Student: A cysteine sits among the small hydrophobic residues of one helix in this site. The target is a bacterial DNA cytosine methyltransferase: MKAVELYAGAGGMSLGLRRAGFDVIRAYDHMQCAVDIYNRNIGYHAVLADLGDIASIAPEISKLRPDLIVGGPPCQDFSSAGARVEGERANHTKIFAVYVCAAAPEWFLMENVRRAQNSAAWAEARQMLVNAGYGLTQL

The starting binder is a nanobody: EVQLVESGGGLVQPGGSLRLSCVGSGRTDDIFVWGWYRQAPGQEPEFLARIAWNGRIYYADSVKGRFTISRDLAKSTVYLQMDYLKPEDTAVYYCNALGARTGSYAWGQGTQVTVSS

Structure prediction before any mutation:
């Protein structure tokens, strides 16, 4: 069963997935240091990427035809000063849902949904996933 | 932006067939997912089928084996072939499309399907 991880960080989730018998075939993170740590410790399939660039990256993920997409998209205020260009106000919870809908995996797992579940970001993501026919289970 | 127009609805006898079409216009090169829904009066909308950019297809259990989604990317069109129609298939049928750049769905206005003798 093939898995793709979004917002992978240093690879803790990927390691857990591998121990559970999933084949993690690609991981994405926007921080080079996280990608470097991942590739040193987990496997040589982490890719540096800004997941806000949906048009470039979603076709790549879709071609991999994953059975599972996992990730913990940041739920924080994207208006933090100095880190990014104006596009940093992107709703990464919604962006995660777009990747799920575009690649059409059999399952997805979104980490930290409970903490974000009353946010406008979650409301948009939830509607998008429901419109794509996914059943939702909150743990 | 993407605009969607459904067509092909109508009156059909039980056991009959219809083919619905959903034609997209505007930024149709940006569409990642096409889908079909239906809604009968006084009921919640029901998901029927979707086809993703990579060709993966998913059907609701209620229509699996009877309905077939397909697409013609050159014409920016998605189809729903409906076979072995039953009176309970009577509804307004909608298509939708998920756009990559917007991360939002566009919806058509619907086409009526009535299954009656």
């Amino acid at each position: 069963m093939k898995a793709v991880e979004l917002y992978a960080g240093a690879g803790g989730m990927s390691l857990g997935l591998r121990r559970a018998g999933f084949d993690v075939i690609r991981a994405y993170d926007h921080m080079q240091c996280a990608v470097d740590i991942y590739n040193r410790n987990i496997g040589y399939h982490a890719v540096l990427a800004d997941l806000g660039d949906i048009a470039s990256i979603a076709p790549e993920i879709s071609k991999l035809r994953p059975d599972l997409i996992v990730g913990g998209p940041p739920c924080q205020d994207f208006s933090s000063a100095g880190a990014r260009v104006e596009g940093e106000r992107a709703n990464h919870t919604k962006i995660f849902a777009v990747y799920v809908c575009a690649a059409a995996p059999e399952w997805f797992l979104m980490e930290n949904v409970r903490r974000a579940q009353n946010s406008a970001a979650w409301a948009e993501a939830r509607q998008m996933l429901v419109n794509a026919g996914y059943g939702l289970t909150q743990l | 932006e993407v605009q969607l127009v459904e067509s092909g609805g109508g009156l059909v006898q039980p056991g009959g067939s219809l083919r619905l079409s959903c034609v997209g216009s505007g930024r149709t090169d940006d569409i990642f997912v096409w889908g079909w829904y239906r809604q009968a009066p006084g009921q919640e909308p029901e998901f029927l089928a979707r086809i993703a950019w990579n060709g993966r297809i998913y059907y609701a259990d209620s229509v699996k084996g009877r309905f077939t989604i397909s697409r013609d990317l050159a014409k920016s069109t998605v189809y729903l072939q409906m076979d072995y129609l039953k009176p309970e298939d009577t509804a307004v049928y909608y298509c939708n499309a998920l756009g990559a750049r917007t991360g939002s769905y566009a919806w058509g206005q619907g086409t009526q399907v009535t299954v009656s003798s």

What covers that cysteine?

Tutor: Target C101 lies against binder V33 and L98, numbering sequentially along each chain rather than by an antibody scheme. Nearby, CDR2 meets the target around S62 and R65, while the framework reaches V130 to G133. Every structure and binding outcome here is predicted, not measured.

Student: How does L98F, in CDR3, look for binding?

Tutor: Very promising: predicted binding improves greatly. Leucine touches target C101 and M128, and phenylalanine adds V98 and A102, probably filling this hydrophobic patch more completely. Binder F32 also shifts from target I54 and V98 toward P59 and S62. This variant becomes the parent, the best design so far and the base for further substitutions.

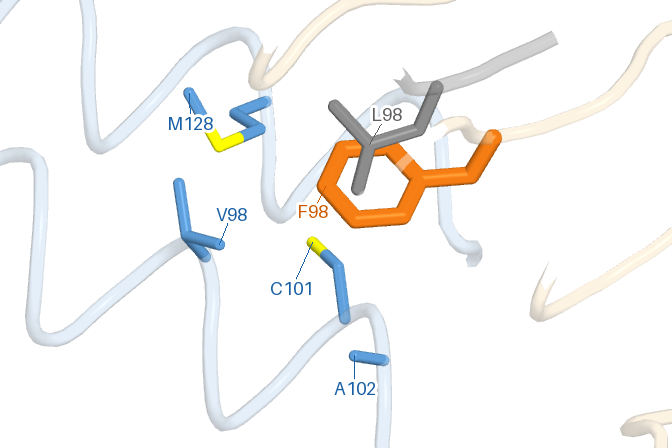
L98F beside target V98, C101, A102 and M128, with the old side chain gray, the new one orange and target residues blue. The close-ups each come from a single predicted structure, whose polar contacts are dashed; the text counts only contacts that most of the models share.

Student: Would G103E, also in CDR3, make the binder better?

Tutor: Probably not; it looks unchanged, so the parent stays. Glycine only grazes target V98 and M128. Glutamate lies against I54, K94 and V98 and forms a salt bridge with K94. Exposed charges give up water to pair, which may cancel the benefit.

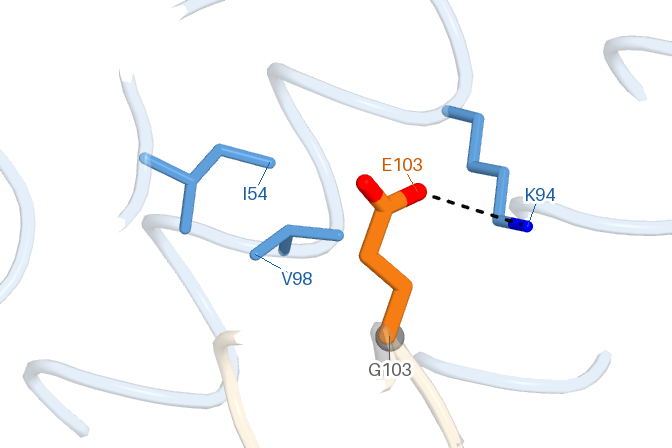
G103E with target I54, K94 and V98.

Student: Is the F32W variant predicted to be the better binder?

Tutor: No, it is predicted worse and is dropped. Both rings at this CDR1 position rest on target A58, P59, S62 and A102, so the contacts don't explain the loss. The larger indole may fit the same space less comfortably.

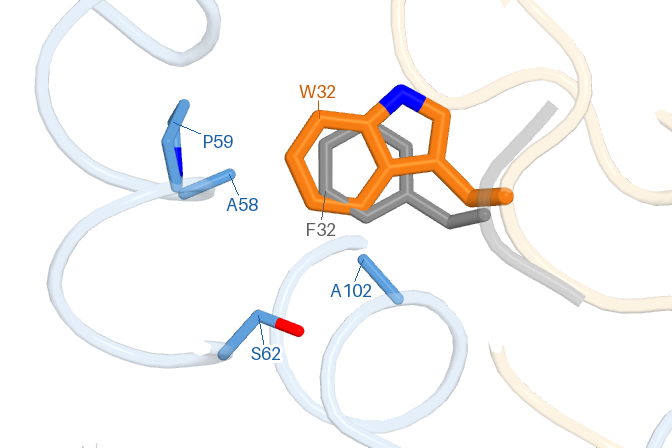
F32W with target A58, P59, S62 and A102.

Student: How does Y105W, in CDR3, stack up against the parent?

Tutor: Ahead of it in predicted binding, so it is the new parent. Tryptophan keeps tyrosine's hydrogen bond to the backbone of target M128 and its packing with M128 and N131, while trading a backbone hydrogen bond at A132 for packing there. Binder N96 and W107 now engage target N131, and F47 meets A132. The broader ring seems to seat this whole edge better.

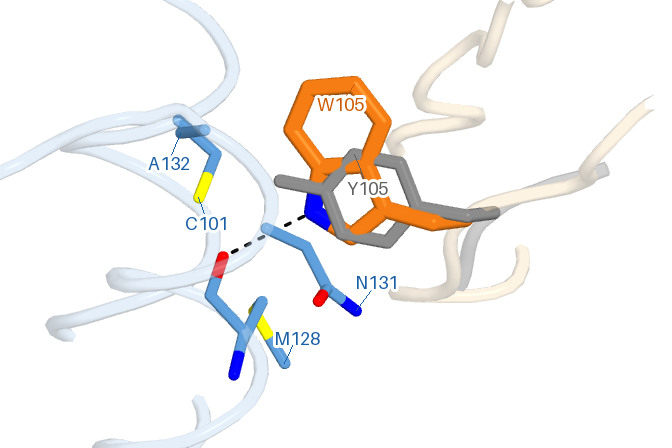
Y105W with target C101, M128, N131 and A132.

Student: Do Y58N, A100W and W105I together reduce affinity?

Tutor: Yes, predicted affinity falls sharply, and the set is discarded. No reliable bound arrangement emerges. In the parent, CDR2's Y58 has no lasting contact, CDR3's A100 skims the target helices, and W105 holds target M128, N131 and A132. Losing that ring or crowding position 100 could hurt, but their effects can't be separated.

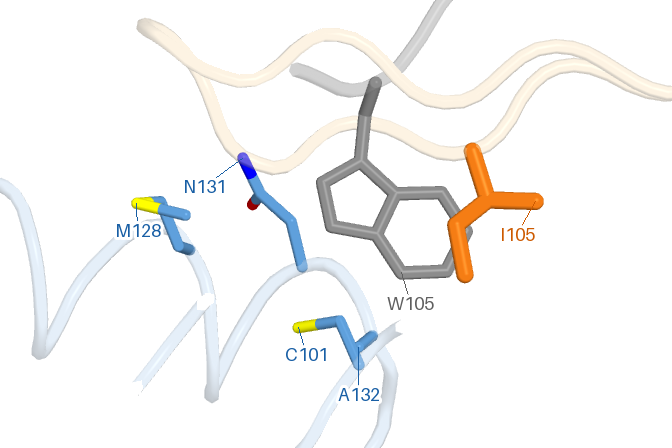
W105I with target C101, M128, N131 and A132.

Student: How does G103E look now that the parent has W105?

Tutor: Unremarkable, with predicted binding unchanged, so glycine stays. Glutamate again replaces glancing contacts with packing on target I54, K94 and V98 and a salt bridge to K94. An attractive pair in a model need not bring a net gain.

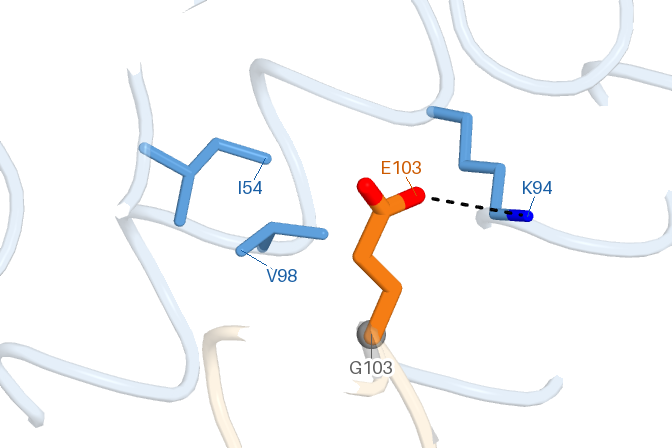
G103E with target I54, K94 and V98.

Student: Would F98L make the binder better?

Tutor: Probably not; it looks far worse, and F98 stays. Leucine retains only target C101, giving up V98, A102 and M128. Binder F32, V33 and N96 lose contacts too. The reversal supports the idea that the ring steadies its neighbours as well as filling the patch.

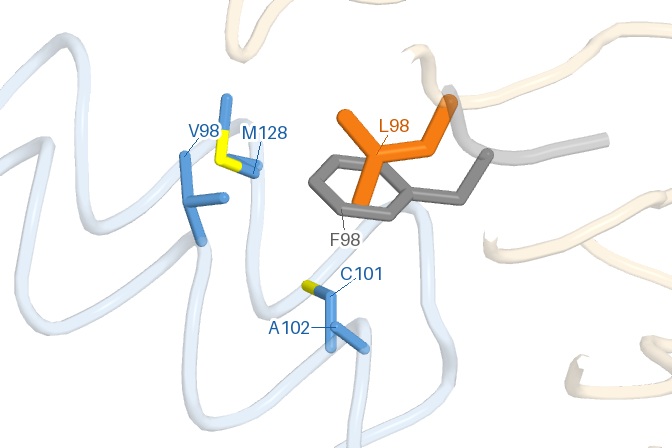
F98L with target V98, C101, A102 and M128.

Student: Is a variant with R56S, T102A and G103E predicted to be the better binder?

Tutor: Yes, predicted better, and all three enter the parent. In CDR2, R56 forms a salt bridge with target D67 but sits near the like charge of R65; serine merely brushes that loop. Binder position 102, in CDR3, has no stable contact either way. E103 now pairs with target R89 as well as K94. Relieved repulsion or the added pairing could help, but no substitution can take the credit, and G103E alone looks neutral.

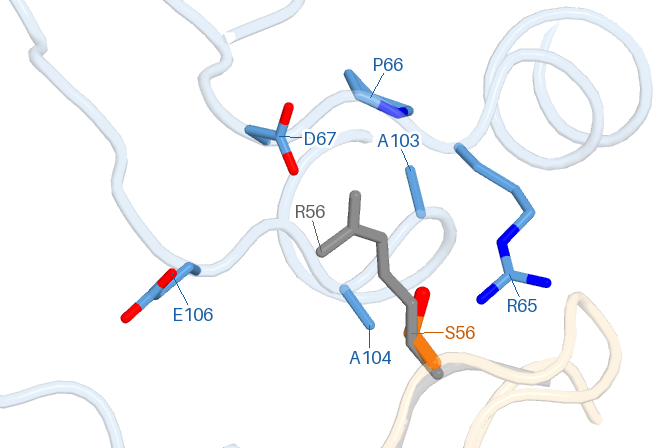
R56S with target R65, P66, D67, A103, A104 and E106.

Student: How does A100S stack up against the parent?

Tutor: Behind it in the prediction, so alanine stays. Both residues lightly touch target I54, A58, V98 and A102, so the contacts offer no clear cause. Those neighbours are all nonpolar, and a hydroxyl there may shed water without finding a partner.

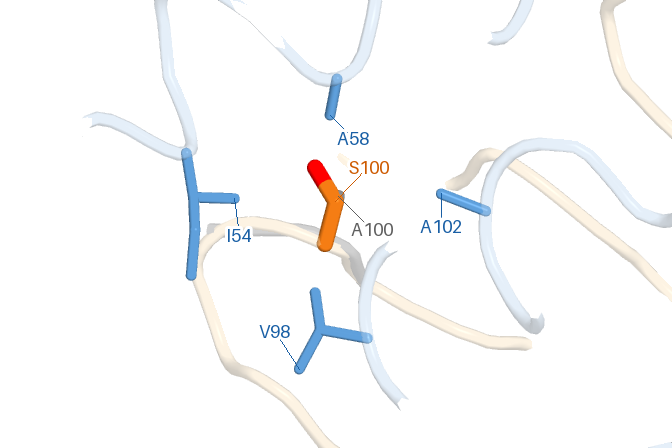
A100S with target I54, A58, V98 and A102.

Student: Does W53D, in CDR2, reduce affinity?

Tutor: No, predicted affinity seems steady, and the parent is unchanged. Tryptophan leans on target S62 and K63, whereas aspartate makes no lasting contact, even with that lysine nearby. Binder N54 also loses a hydrogen bond to S62. The large ring apparently contributes little.

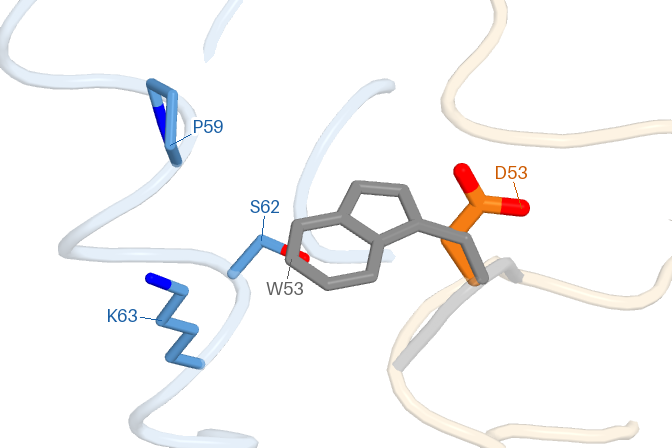
W53D with target P59, S62 and K63.

Student: How does S56G look for binding?

Tutor: Unremarkable: predicted binding holds, and serine stays. Serine brushes target R65, A103 and A104, and glycine only R65. Such faint contacts probably leave little to lose.

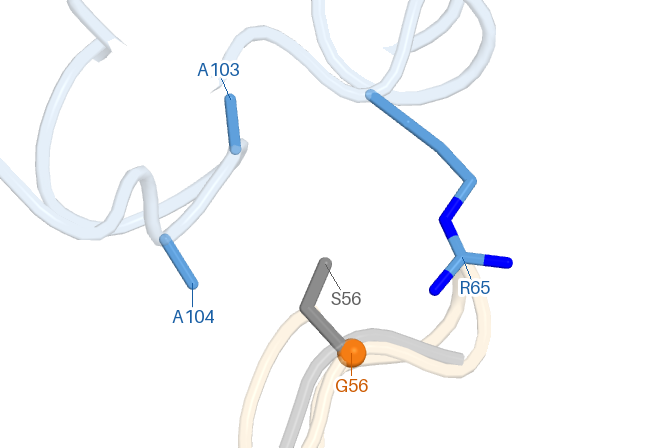
S56G with target R65, A103 and A104.

Student: Would R50K, S56R and F98N together make the binder better?

Tutor: Probably not; the variant looks far worse, has no convincing docked model and is dropped. The parent's R50, in CDR2, hydrogen-bonds to target Y134 and the backbones of P105 and A132, a spread that lysine would struggle to match. Asparagine puts a small polar group where F98 covers the hydrophobic patch, and R56 could restore repulsion with target R65. Any of these might contribute.

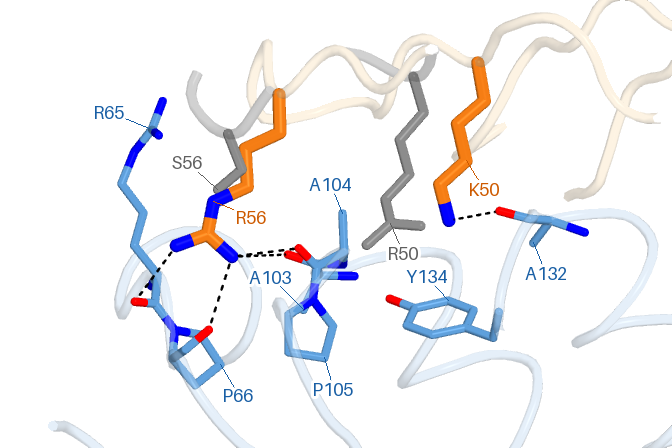
S56R and R50K with target R65, P66, A103, A104, P105, A132 and Y134.

Student: Is V33P, in CDR1, predicted to give the better binder?

Tutor: No, predicted much worse, so valine stays. Either residue touches target A102, but with proline, binder F32 loses target S62, F47 loses A132, and R50 loses its hydrogen bond to the P105 backbone. Proline restricts the backbone and lacks an amide hydrogen, so it may distort the support for those side chains.

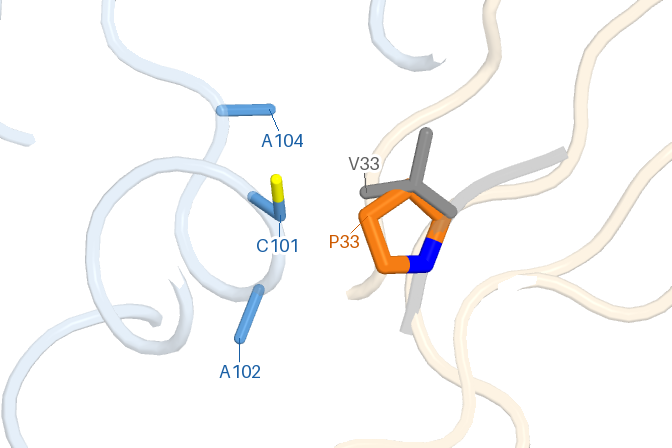
V33P with target C101, A102 and A104.

Student: How does W53E stack up against the parent?

Tutor: Roughly level in predicted binding, and it isn't kept. Packing on target S62 and K63 disappears, and glutamate finds no stable partner despite reaching farther than aspartate. Together, the acids suggest that this position is tolerant.

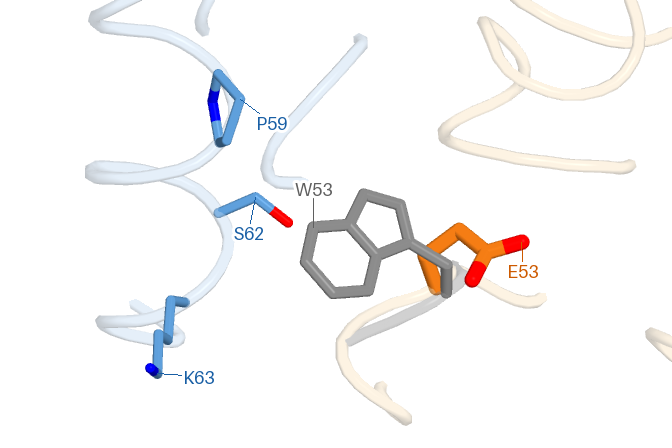
W53E with target P59, S62 and K63.

Student: Do F32Y, R50N and N54T together reduce affinity?

Tutor: Yes, predicted affinity drops steeply, with no trustworthy placement on the target, and the parent stands. Tyrosine adds a hydroxyl where F32 meets the target helices, and asparagine lacks the reach of R50. In CDR2, threonine replaces N54, which hydrogen-bonds to target S62 and the A103 backbone. Disrupted hydrogen bonding is plausible, but no single substitution can be blamed.

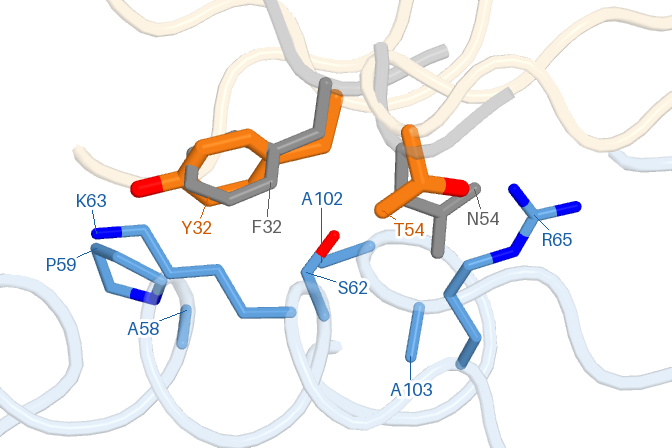
N54T and F32Y, with the variant laid onto the parent's pose, beside target A58, P59, S62, K63, R65, A102 and A103.

Student: How does the combination of R50Y, F98Y and W105T look for binding?

Tutor: Very poor; predicted binding deteriorates greatly, and it is set aside. The bound arrangement is too uncertain to read contacts from. The variant gives up R50's guanidinium, brings a hydroxyl to the nonpolar patch under F98, and removes the ring covering target C101, M128, N131 and A132. Their separate costs are unknown.

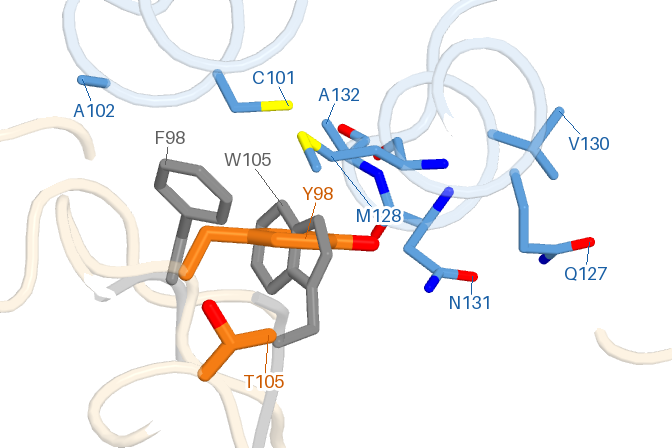
F98Y and W105T, with the variant laid onto the parent's pose, beside target C101, A102, Q127, M128, V130, N131 and A132.

Student: Would R101K, in CDR3, make the binder better?

Tutor: Probably not; it looks unchanged, and arginine stays. Both side chains rest on target A55. Each offers a long aliphatic stem and a positive tip, which likely makes them interchangeable here.

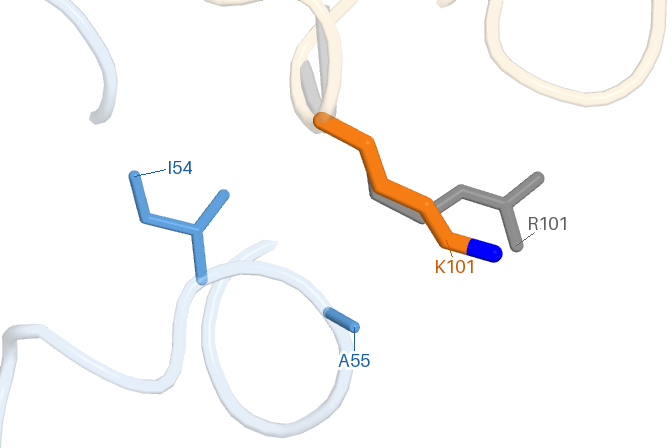
R101K with target I54 and A55.

Student: Is G55H, in CDR2, predicted to give the better binder?

Tutor: No, predicted comparable, so glycine remains. Histidine, like glycine, only skims target R65. There seems to be room for the ring but little for it to grip.

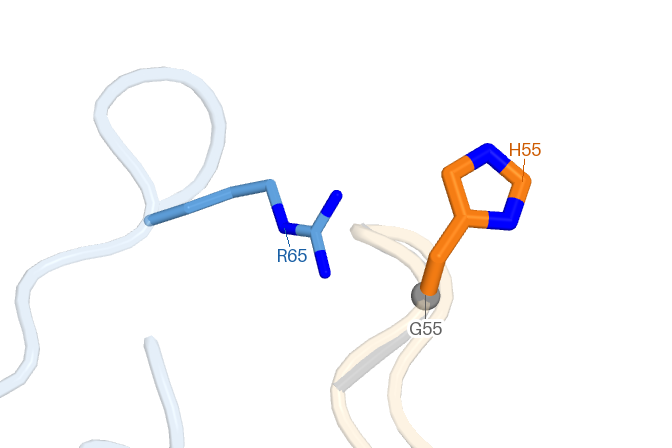
G55H with target R65.

Student: Which design is best overall?

Tutor: The parent carrying R56S, L98F, T102A, G103E and Y105W. It is predicted to bind far better than the start, with a confidently modelled interface. Its sequence is: EVQLVESGGGLVQPGGSLRLSCVGSGRTDDIFVWGWYRQAPGQEPEFLARIAWNGSIYYADSVKGRFTISRDLAKSTVYLQMDYLKPEDTAVYYCNAFGARAESWAWGQGTQVTVSS

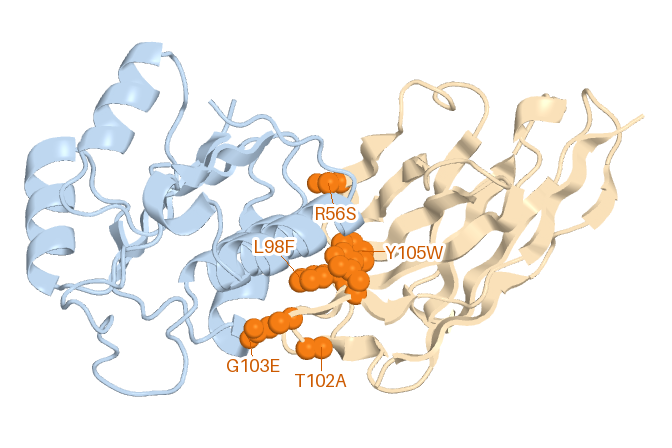
The final complex, with the target pale blue, the binder pale orange and the side chains that differ from the start as orange spheres.

Student: So what does this target want from a binder?

Tutor: Above all, the predictions favor aromatic cover for the surface around target C101. That means phenylalanine at binder 98, spanning target V98, A102 and M128, and tryptophan at binder 105, reaching N131 and A132. Beside them, they prefer phenylalanine to tryptophan at binder 32, valine to proline at 33, and alanine to serine at 100.

Around that core, the models hydrogen-bond binder Y37, R50, N54 and N96 to the target's backbone, although none is tested alone. They also favor S56, A102 and E103 in the binder as a set, which removes a positive charge near target R65 and places a negative one by R89 and K94. Binder positions 53, 55 and 101 accept the substitutions tried without predicted gain.

What the predictions argue against is shrinking the ring at binder 98, enlarging the one at 32, putting proline at 33, adding polarity at 100, or replacing several of the main contact residues at once.